# Reading an antibody interface, swap by swap

Our target is an Amphi-Trp domain-containing protein: MAERRDRDVERVYSTQEFVAKLRRLADALESGDRFEIQVAGERIYVPARAEFNVEHEREGDEEELEFQLKWKNG

Our starting binder is an antibody Fv, with heavy-chain and light-chain variable domains: VH: EVQLQESGPSLVKPSQTLSLTCSVTGDSITRGLWSWIRKFPGNKLEYMGYISSSGSTLYHPSLKSRISITRDTSKNQHYLQLSSVTTEDTATYYCANLYRGYWGEGTLVTVSA VL: DIVLTQSPATLSVTPGDSVSLSCRASQSIEFDLHWYQQKSHESPRLLIKYSDSLESGIPSRFSGSGSGTDFTLSINSVETEDFGMYFCQQLFVLLFTFGGGTKLEIK

Predicted complex (target, then binder):
């Protein structure tokens, strides 16, 4: 598989760390600023043009709720 | 331009409650995270806690039995109360929005008999 | 609790010198670190956001670098208005914490 297609990395945060990330994201969205975060050693820059959604997935006895920011690079 | 201004008594007696007001102009306190910080003699800064856009609060564990942060959105103000003060609570108190880098001018509160 | 250790505690320099101030975190905070300047009788002034992003209106002689646990604030060619206290602050976990500060003073 292409390397871009296989990049599916996670960073696990404690509750206090996760809350800090969420509040920082909220501040960036309110101000229209770029959001920056480090995931698996790489600093990711989420542009102001990103679109947002919430995705709920249910399969068997597992469920996921995803807060997603999506954008295309040119 | 966003401005933050602390107000309240500069002298408080031991065992009383310290009460301060942060008045915010140029931005709404219904957005963002609004914090109280204090600077002790000797330049040590301590994060005391916040009130969020939804009105939820989080307090420093060492203060949680004595601290209350509240707000009045119609006045665009938030408030600090710290009960049962001692001389160790003598400090300059600031209100702030740390994500935006907004700080009030600070107010020195002396706790003395 | 994340402890931020700043060094040196005091740095004595002549205007025109270039300097570096250190902030070390007790655990990785990624790049979630702000730098502040505080002059006597003034409120803290935000200089650098998120390790290396210069705040609008701050002179370009200020710069920041680092990630993980080791962070540096650099001032290229110190000017007389730069003397004062410098603090780092982590934004990785609530509750936020501050470093003990570095005093930059004239030699």
């Amino acid at each position: 598989m292409a390397e871009r297609r296989d990049r599916d990395v996670e960073r696990v945060y404690s509750t206090q760390e996760f809350v800090a990330k969420l509040r920082r994201l909220a501040d960036a969205l309110e101000s229209g600023d770029r959001f920056e975060i480090q995931v698996a050693g790489e600093r990711i820059y989420v542009p102001a043009r990103a679109e947002f959604n919430v995705e709920h997935e249910r399969e068997g006895d597992e469920e996921e709720l995803e807060f997603q920011l999506k954008w295309k690079n040119g | 331009e966003v401005q933050l201004q602390e107000s309240g008594p500069s002298l408080v007696k031991p065992s009383q409650t310290l009460s301060l007001t942060c008045s915010v102009t140029g931005d709404s306190i219904t957005r963002g995270l609004w914090s109280w910080i204090r600077k002790f003699p000797g330049n040590k800064l301590e994060y005391m806690g916040y009130i969020s856009s939804s009105g939820s609060t989080l307090y420093h564990p060492s203060l949680k039995s004595r601290i209350s942060i509240t707000r009045d959105t119609s006045k665009n103000q938030h408030y600090l109360q710290l009960s049962s003060v001692t001389t160790e609570d003598t400090a300059t108190y600031y209100c702030a929005n740390l994500y935006r880098g907004y700080w009030g001018e600070g107010t020195l509160v002396t706790v003395s008999a | 609790d994340i402890v931020l250790t700043q060094s040196p505690a005091t740095l004595s320099v002549t205007p025109g010198d270039s300097v570096s101030l250190s902030c070390r975190a007790s655990q990785s905070i990624e790049f979630d670190l702000h730098w502040y300047q505080q002059k006597s009788h003034e409120s803290p002034r935000l200089l650098i956001k998120y390790s290396d992003s210069l705040e609008s209106g701050i002179p370009s002689r200020f710069s920041g670098s680092g990630s993980g646990t080791d962070f540096t604030l650099s001032i290229n060619s110190v000017e007389t208005e730069d003397f004062g206290m410098y603090f780092c602050q982590q934004l990785f976990v609530l509750l936020f914490t501050f470093g003990g500060g570095t005093k930059l003073e004239i030699k």

Let's get to know the site. A target helix presents the positive side chains of Lys21, Arg23 and Arg24, flanked by negative Glu17, Asp27 and Glu30. Nearby, strands supply Glu36, Ile37, Gln38 and Arg43, and loops add Arg11 and Asp33.

The structures and binding effects we discuss are a prediction model's presumably sensible guesses, and none has been measured. Each step is compared with the baseline, the best design so far. Residues are numbered sequentially along each chain, without an antibody numbering scheme.

## Step 1

We begin with heavy-chain p.Leu33Asp and light-chain p.Phe92Trp. The leucine rests against target Arg23, the phenylalanine against target Tyr13, Glu17 and Lys21.

Predicted binding is about the same, so the baseline stands. The aspartate forms a salt bridge with Arg23 and the tryptophan adds a hydrogen bond to Glu17, but light-chain Glu30 loses its bonds to Tyr13 and Lys21. Gains and losses may cancel.

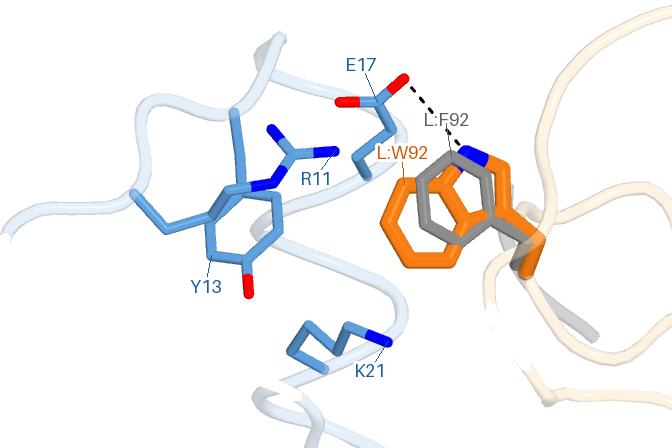
Light-chain p.Phe92Trp, with the old side chain gray, the new one orange, and target Arg11, Tyr13, Glu17 and Lys21 blue. Only one of the repeated predictions is pictured each time, with dashes for its possible hydrogen bonds; some don't hold up in repeat predictions, and the text doesn't count them.

## Step 2

Light-chain p.Val93Thr puts a hydroxyl where valine leans on target Gln16 and Glu17.

The design is predicted to bind about as well, and valine stays. Threonine only grazes the helix, and heavy-chain Tyr50 lets go of target Arg23, suggesting that neither lost contact is decisive.

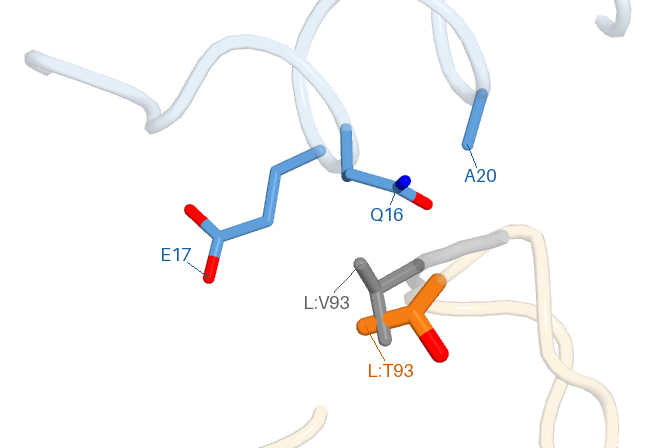
Light-chain p.Val93Thr beside target Gln16, Glu17 and Ala20.

## Step 3

Now take light-chain p.Gln27Met, where glutamine just brushes target Glu17.

Predicted binding hardly moves, and we keep the baseline. Methionine makes the same marginal contact, probably too peripheral to matter.

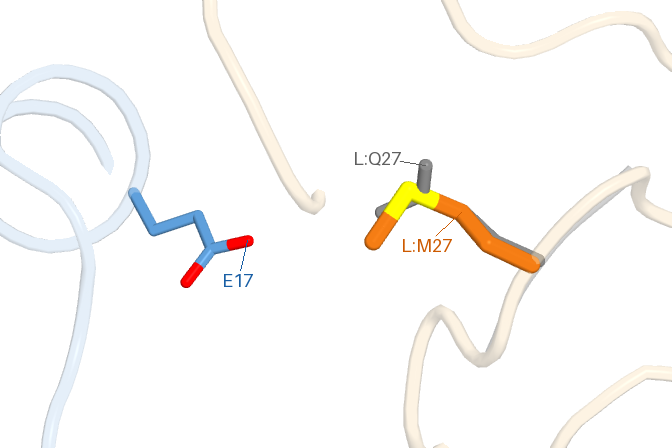
Light-chain p.Gln27Met near target Glu17.

## Step 4

Light-chain p.Asp32Glu lengthens an acid that forms salt bridges with target Lys21 and Arg24.

This design is predicted to bind better and becomes the baseline. Glutamate has the same partners, so the contacts alone don't explain the gain. Its extra methylene may let the charges meet more comfortably.

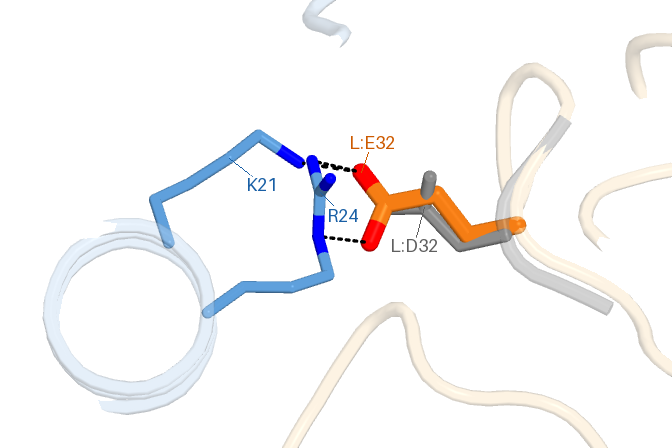
Light-chain p.Asp32Glu with target Lys21 and Arg24.

## Step 5

Here light-chain p.Asp52Glu accompanies light-chain p.Phe92Trp. The aspartate pairs with target Arg43, while the phenylalanine lies against target Tyr13 and Glu17.

We see no real change in predicted binding, and neither swap is kept. Glutamate retains the salt bridge and tryptophan hydrogen-bonds to Glu17. Again light-chain Glu30 loses its bonds to target Tyr13 and Lys21, perhaps the price of the bigger ring.

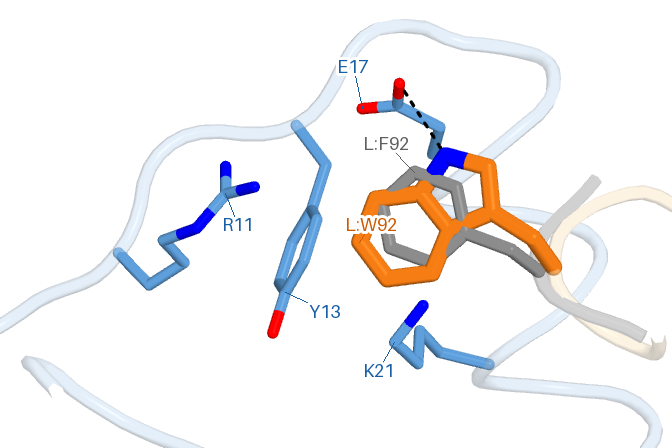
Light-chain p.Phe92Trp among target Arg11, Tyr13, Glu17 and Lys21.

## Step 6

Consider light-chain p.Phe31Thr. This phenylalanine lies across the target's strands, touching Glu36, Ile37, Gln38 and Arg43.

The variant is predicted to bind worse, so phenylalanine remains. Threonine touches Arg43 and makes a backbone hydrogen bond with Gln38, but gives up the other packing. That bond apparently cannot replace a broad, flat ring.

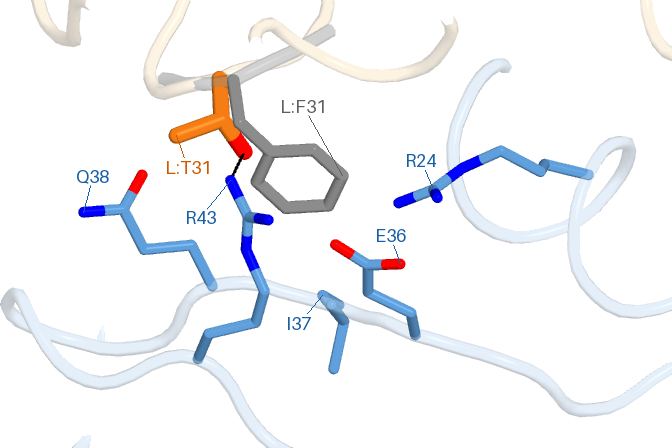
Light-chain p.Phe31Thr facing target Glu36, Ile37, Gln38 and Arg43.

## Step 7

Light-chain p.Glu30Asp shortens an acid that bridges to target Arg11 and Lys21, hydrogen-bonds to Tyr13 and touches Gln38.

Better binding is predicted, and we have a new baseline. Aspartate keeps Arg11, releases Lys21 and Tyr13, and hydrogen-bonds to Gln38. Meanwhile, Lys21 gains packing from light-chain Glu32 and a backbone hydrogen bond from light-chain Phe92. The shorter acid may let its neighbours settle in.

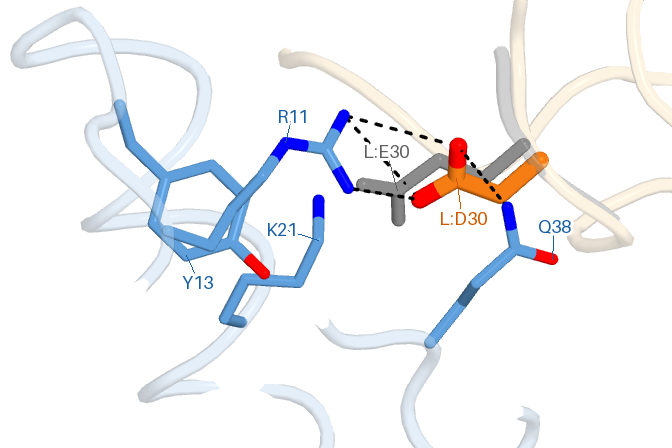
Light-chain p.Glu30Asp with target Arg11, Tyr13, Lys21 and Gln38.

## Step 8

Heavy-chain p.Asn97Tyr comes with light-chain p.Phe31His, p.Phe92Ala and p.Leu94Ser. The asparagine has no stable target partner. On the light chain, Phe31 covers the strands, Phe92 meets target Arg11, Glu17 and Lys21, and Leu94 touches target Val19 and Ala20.

Together they are predicted to bind far worse, and all are dropped. Tyrosine and serine hydrogen-bond to target Asp27 and Arg23, respectively, but histidine loses target Gln38 and alanine scarcely reaches the helix. Lost nonpolar packing is a likely cause, though we can't single out one swap.

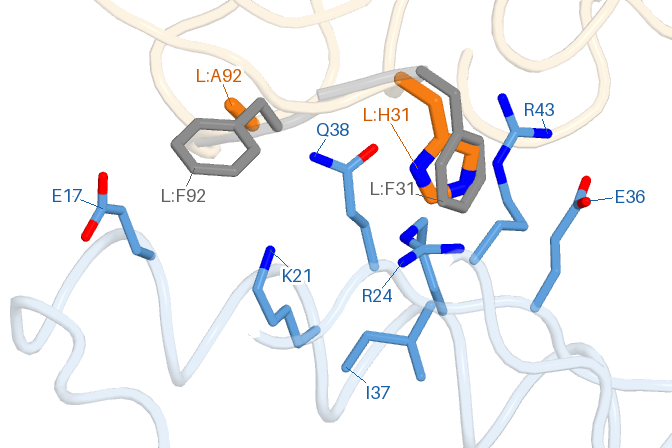
Light-chain p.Phe31His and p.Phe92Ala near target Glu17, Lys21, Glu36, Ile37, Gln38 and Arg43.

## Step 9

Next come heavy-chain p.Arg100Ile and light-chain p.Phe92Tyr. The arginine forms a salt bridge with target Asp27, and the phenylalanine contacts target Arg11, Glu17 and Lys21.

This pair is predicted to bind worse, leaving the baseline in place. Tyrosine keeps most of the ring's contacts and hydrogen-bonds to Arg11, whereas isoleucine only skims Asp27. Depriving Asp27 of its positive partner is the plausible cost, although the swaps are not separated.

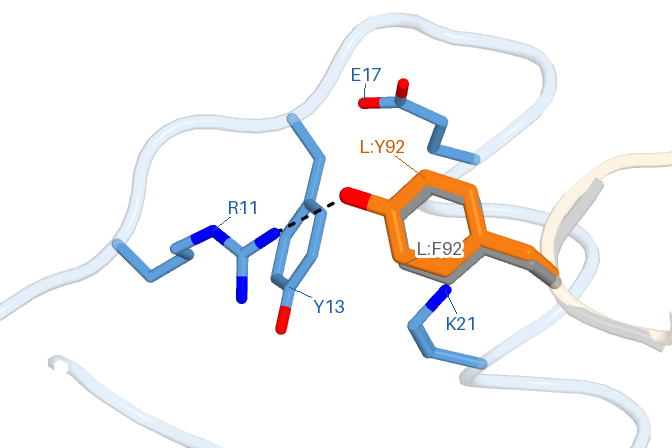
Light-chain p.Phe92Tyr beside target Arg11, Tyr13, Glu17 and Lys21.

## Step 10

Four light-chain swaps arrive together: p.Asp30Glu, p.Phe31Ile, p.Glu32Asp and p.Val93Asn. The aspartate holds target Arg11 and Gln38, the phenylalanine covers the strands, the glutamate pairs with target Lys21 and Arg24, and the valine touches target Gln16 and Glu17.

Predicted binding is far worse, so none survives. Both acids still form salt bridges, isoleucine keeps the strand contacts, and asparagine makes little contact. However, light-chain Phe92 loses Lys21, and light-chain Asp52 sits close to the like charge of target Glu36. That repulsion and the reversal of both earlier gains may all contribute.

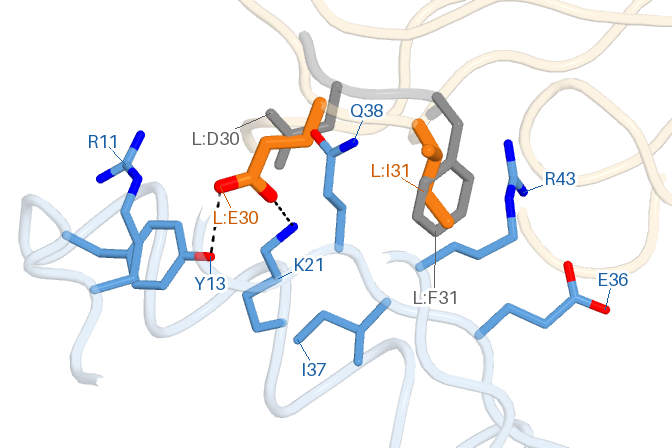
Light-chain p.Phe31Ile and p.Asp30Glu with target Arg11, Tyr13, Lys21, Glu36, Gln38 and Arg43.

## Step 11

Heavy-chain p.Arg31Lys and p.Asn97Arg join light-chain p.Ser53Thr and p.Phe92Tyr. The outgoing arginine rests on target Glu30, the asparagine lacks a steady partner, and the serine brushes target Arg43. The phenylalanine meets target Arg11, Glu17 and Lys21.

The combination is predicted to bind better, and all four enter the baseline. Lysine and threonine change the contacts little. Heavy-chain Arg97 takes over the salt bridge to target Asp27 from heavy-chain Arg100 and hydrogen-bonds to target Ser31, while tyrosine bonds to Arg11 and Glu17. These polar contacts may explain the gain, but the credit belongs to the group.

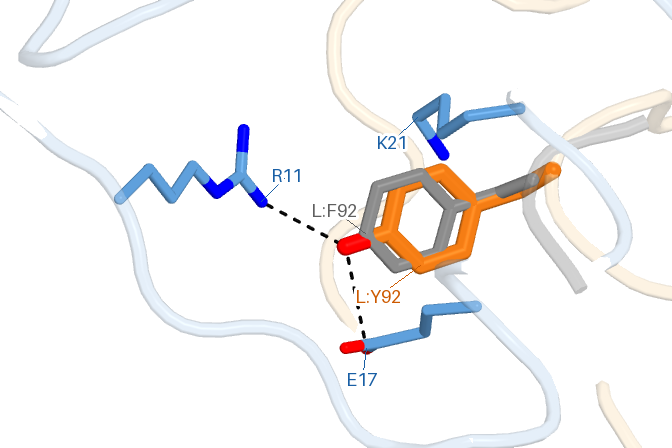
Light-chain p.Phe92Tyr with target Arg11, Glu17 and Lys21.

## Step 12

Heavy-chain p.Leu33Pro replaces the leucine lying against target Arg23.

The prediction is worse binding, and leucine stays. Proline loses Arg23 and only grazes target Asp27. Aspartate, tolerated here in step 1, still engaged Arg23, so losing that contact may matter, as may proline's constrained backbone.

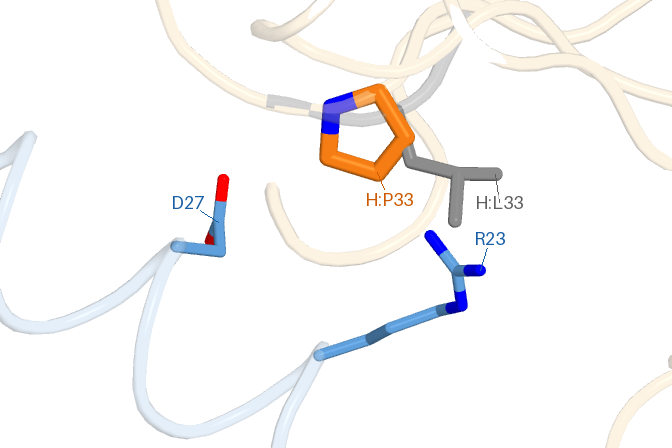
Heavy-chain p.Leu33Pro near target Arg23 and Asp27.

## Step 13

Now we have heavy-chain p.Lys31Gly and p.Arg97His, with light-chain p.Tyr92Gln and p.Val93Leu. On the target, the lysine touches Glu30, the arginine holds Asp27 and Ser31, the tyrosine bonds to Arg11 and Glu17, and the valine meets Gln16 and Glu17.

This design is predicted to bind far worse and is set aside. Leucine preserves valine's contacts, but glycine and glutamine hardly engage, and histidine offers Asp27 a hydrogen bond in place of a salt bridge. Several losses probably add up.

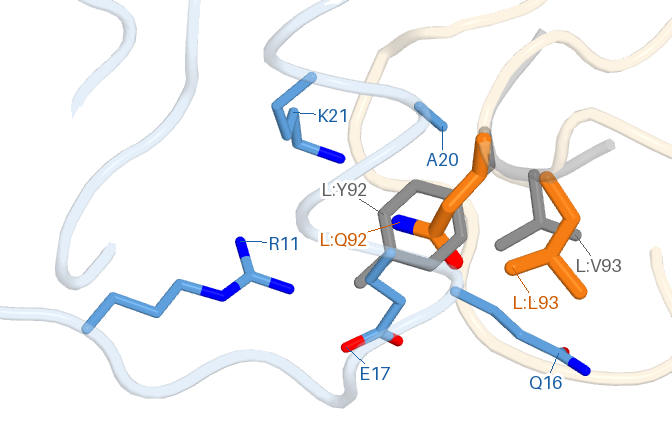
Light-chain p.Tyr92Gln and p.Val93Leu beside target Arg11, Gln16, Glu17, Ala20 and Lys21.

## Step 14

Heavy-chain p.Tyr50Asp accompanies light-chain p.Gln27Lys, p.Phe31Trp and p.Tyr92Gln. The heavy-chain tyrosine holds target Arg23. On the light chain, Gln27 brushes target Glu17, Phe31 spans the strands, and Tyr92 bonds to target Arg11 and Glu17.

Far worse binding is predicted, and the baseline holds. Aspartate bridges to Arg23, the new glutamine bonds to target Lys21, and lysine finds no lasting partner. Tryptophan misses target Glu36 and Ile37. Whichever swap matters most, the new polar contacts seem unable to repay the lost aromatic packing.

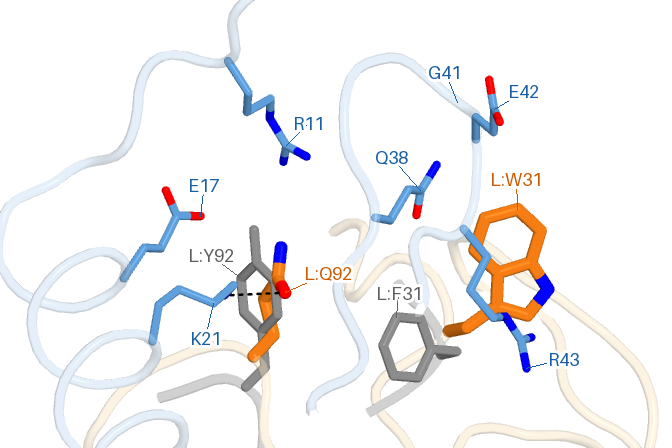
Light-chain p.Phe31Trp and p.Tyr92Gln among target Arg11, Glu17, Lys21, Gln38 and Arg43.

## Step 15

Take heavy-chain p.Arg100Asn with light-chain p.Val93Ser. The arginine now touches target Asp27 and bridges to target Asp33, while the valine leans on target Gln16 and Glu17.

The pair is predicted to bind better and joins the baseline. Asparagine hydrogen-bonds to Asp33, and serine just skims target Ala20. Elsewhere, heavy-chain Leu33, Ser53 and Ser56 gain hydrogen bonds to target Asp27, Glu30 and Arg23, respectively, the first through backbone. Unlike in step 9, heavy-chain Arg97 is there to pair with Asp27, so smaller side chains may let the loops reseat at little cost.

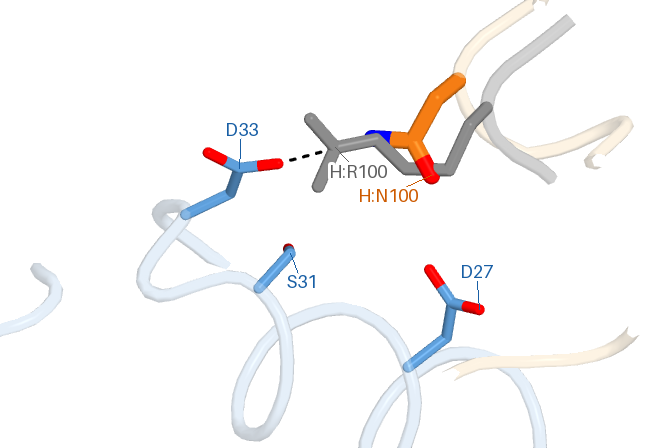
Heavy-chain p.Arg100Asn with target Asp27, Ser31 and Asp33.

## Step 16

Heavy-chain p.Ser56Gln replaces a serine that hydrogen-bonds to target Arg23.

Predicted binding is essentially unchanged, and serine stays. Glutamine makes only glancing contact with Arg23, suggesting that this bond is dispensable.

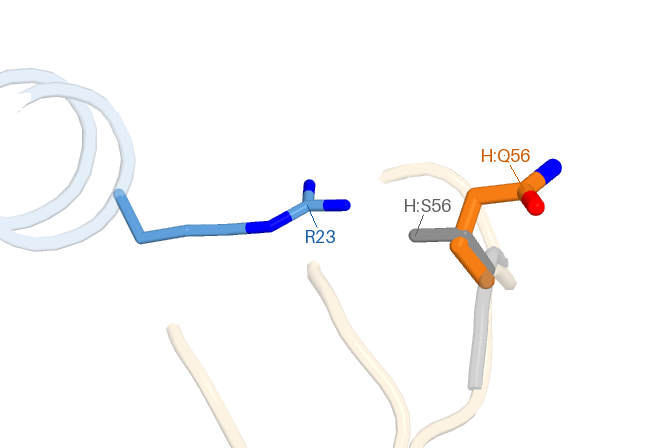
Heavy-chain p.Ser56Gln near target Arg23.

## What this target asks of a binder

The best design overall comes from step 15 and is predicted to bind far better than the start, with a confidently modelled interface. It carries heavy-chain p.Arg31Lys, p.Asn97Arg and p.Arg100Asn, plus light-chain p.Glu30Asp, p.Asp32Glu, p.Ser53Thr, p.Phe92Tyr and p.Val93Ser.

Here is its sequence: VH: EVQLQESGPSLVKPSQTLSLTCSVTGDSITKGLWSWIRKFPGNKLEYMGYISSSGSTLYHPSLKSRISITRDTSKNQHYLQLSSVTTEDTATYYCARLYNGYWGEGTLVTVSA VL: DIVLTQSPATLSVTPGDSVSLSCRASQSIDFELHWYQQKSHESPRLLIKYSDTLESGIPSRFSGSGSGTDFTLSINSVETEDFGMYFCQQLYSLLFTFGGGTKLEIK

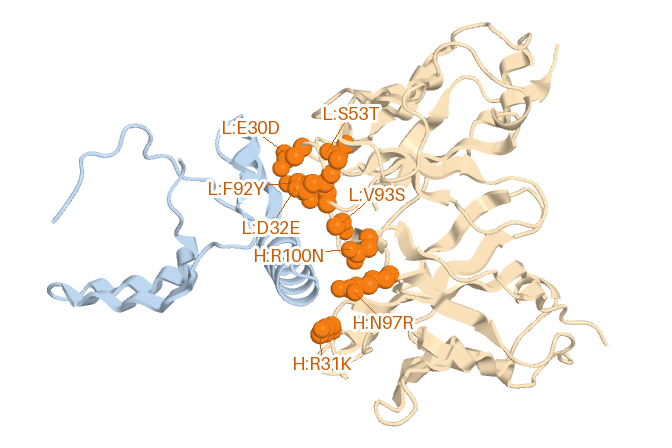
The whole final complex, with the target pale blue, the binder pale orange and side chains that differ from the start as orange spheres.

On the light chain, the predictions favor acids of particular lengths: Asp30 for target Arg11, and Glu32 for target Lys21 and Arg24. Between them, Phe31 covers the strands. Single swaps support each of these choices. Less direct evidence favors an aromatic ring at light-chain 92 and a nonpolar side chain at 94, while light-chain 27 and 93 look more permissive.

On the heavy chain, the predictions favor a positive partner for target Asp27, here Arg97, with a small polar residue then acceptable at 100. Heavy-chain Leu33 and Tyr50 keep target Arg23 engaged.

What do the predictions tell us to avoid? Proline at heavy-chain 33, leaving target Asp27 without a salt bridge, and trading away the rings at light-chain 31 and 92, even when a new hydrogen bond comes in exchange.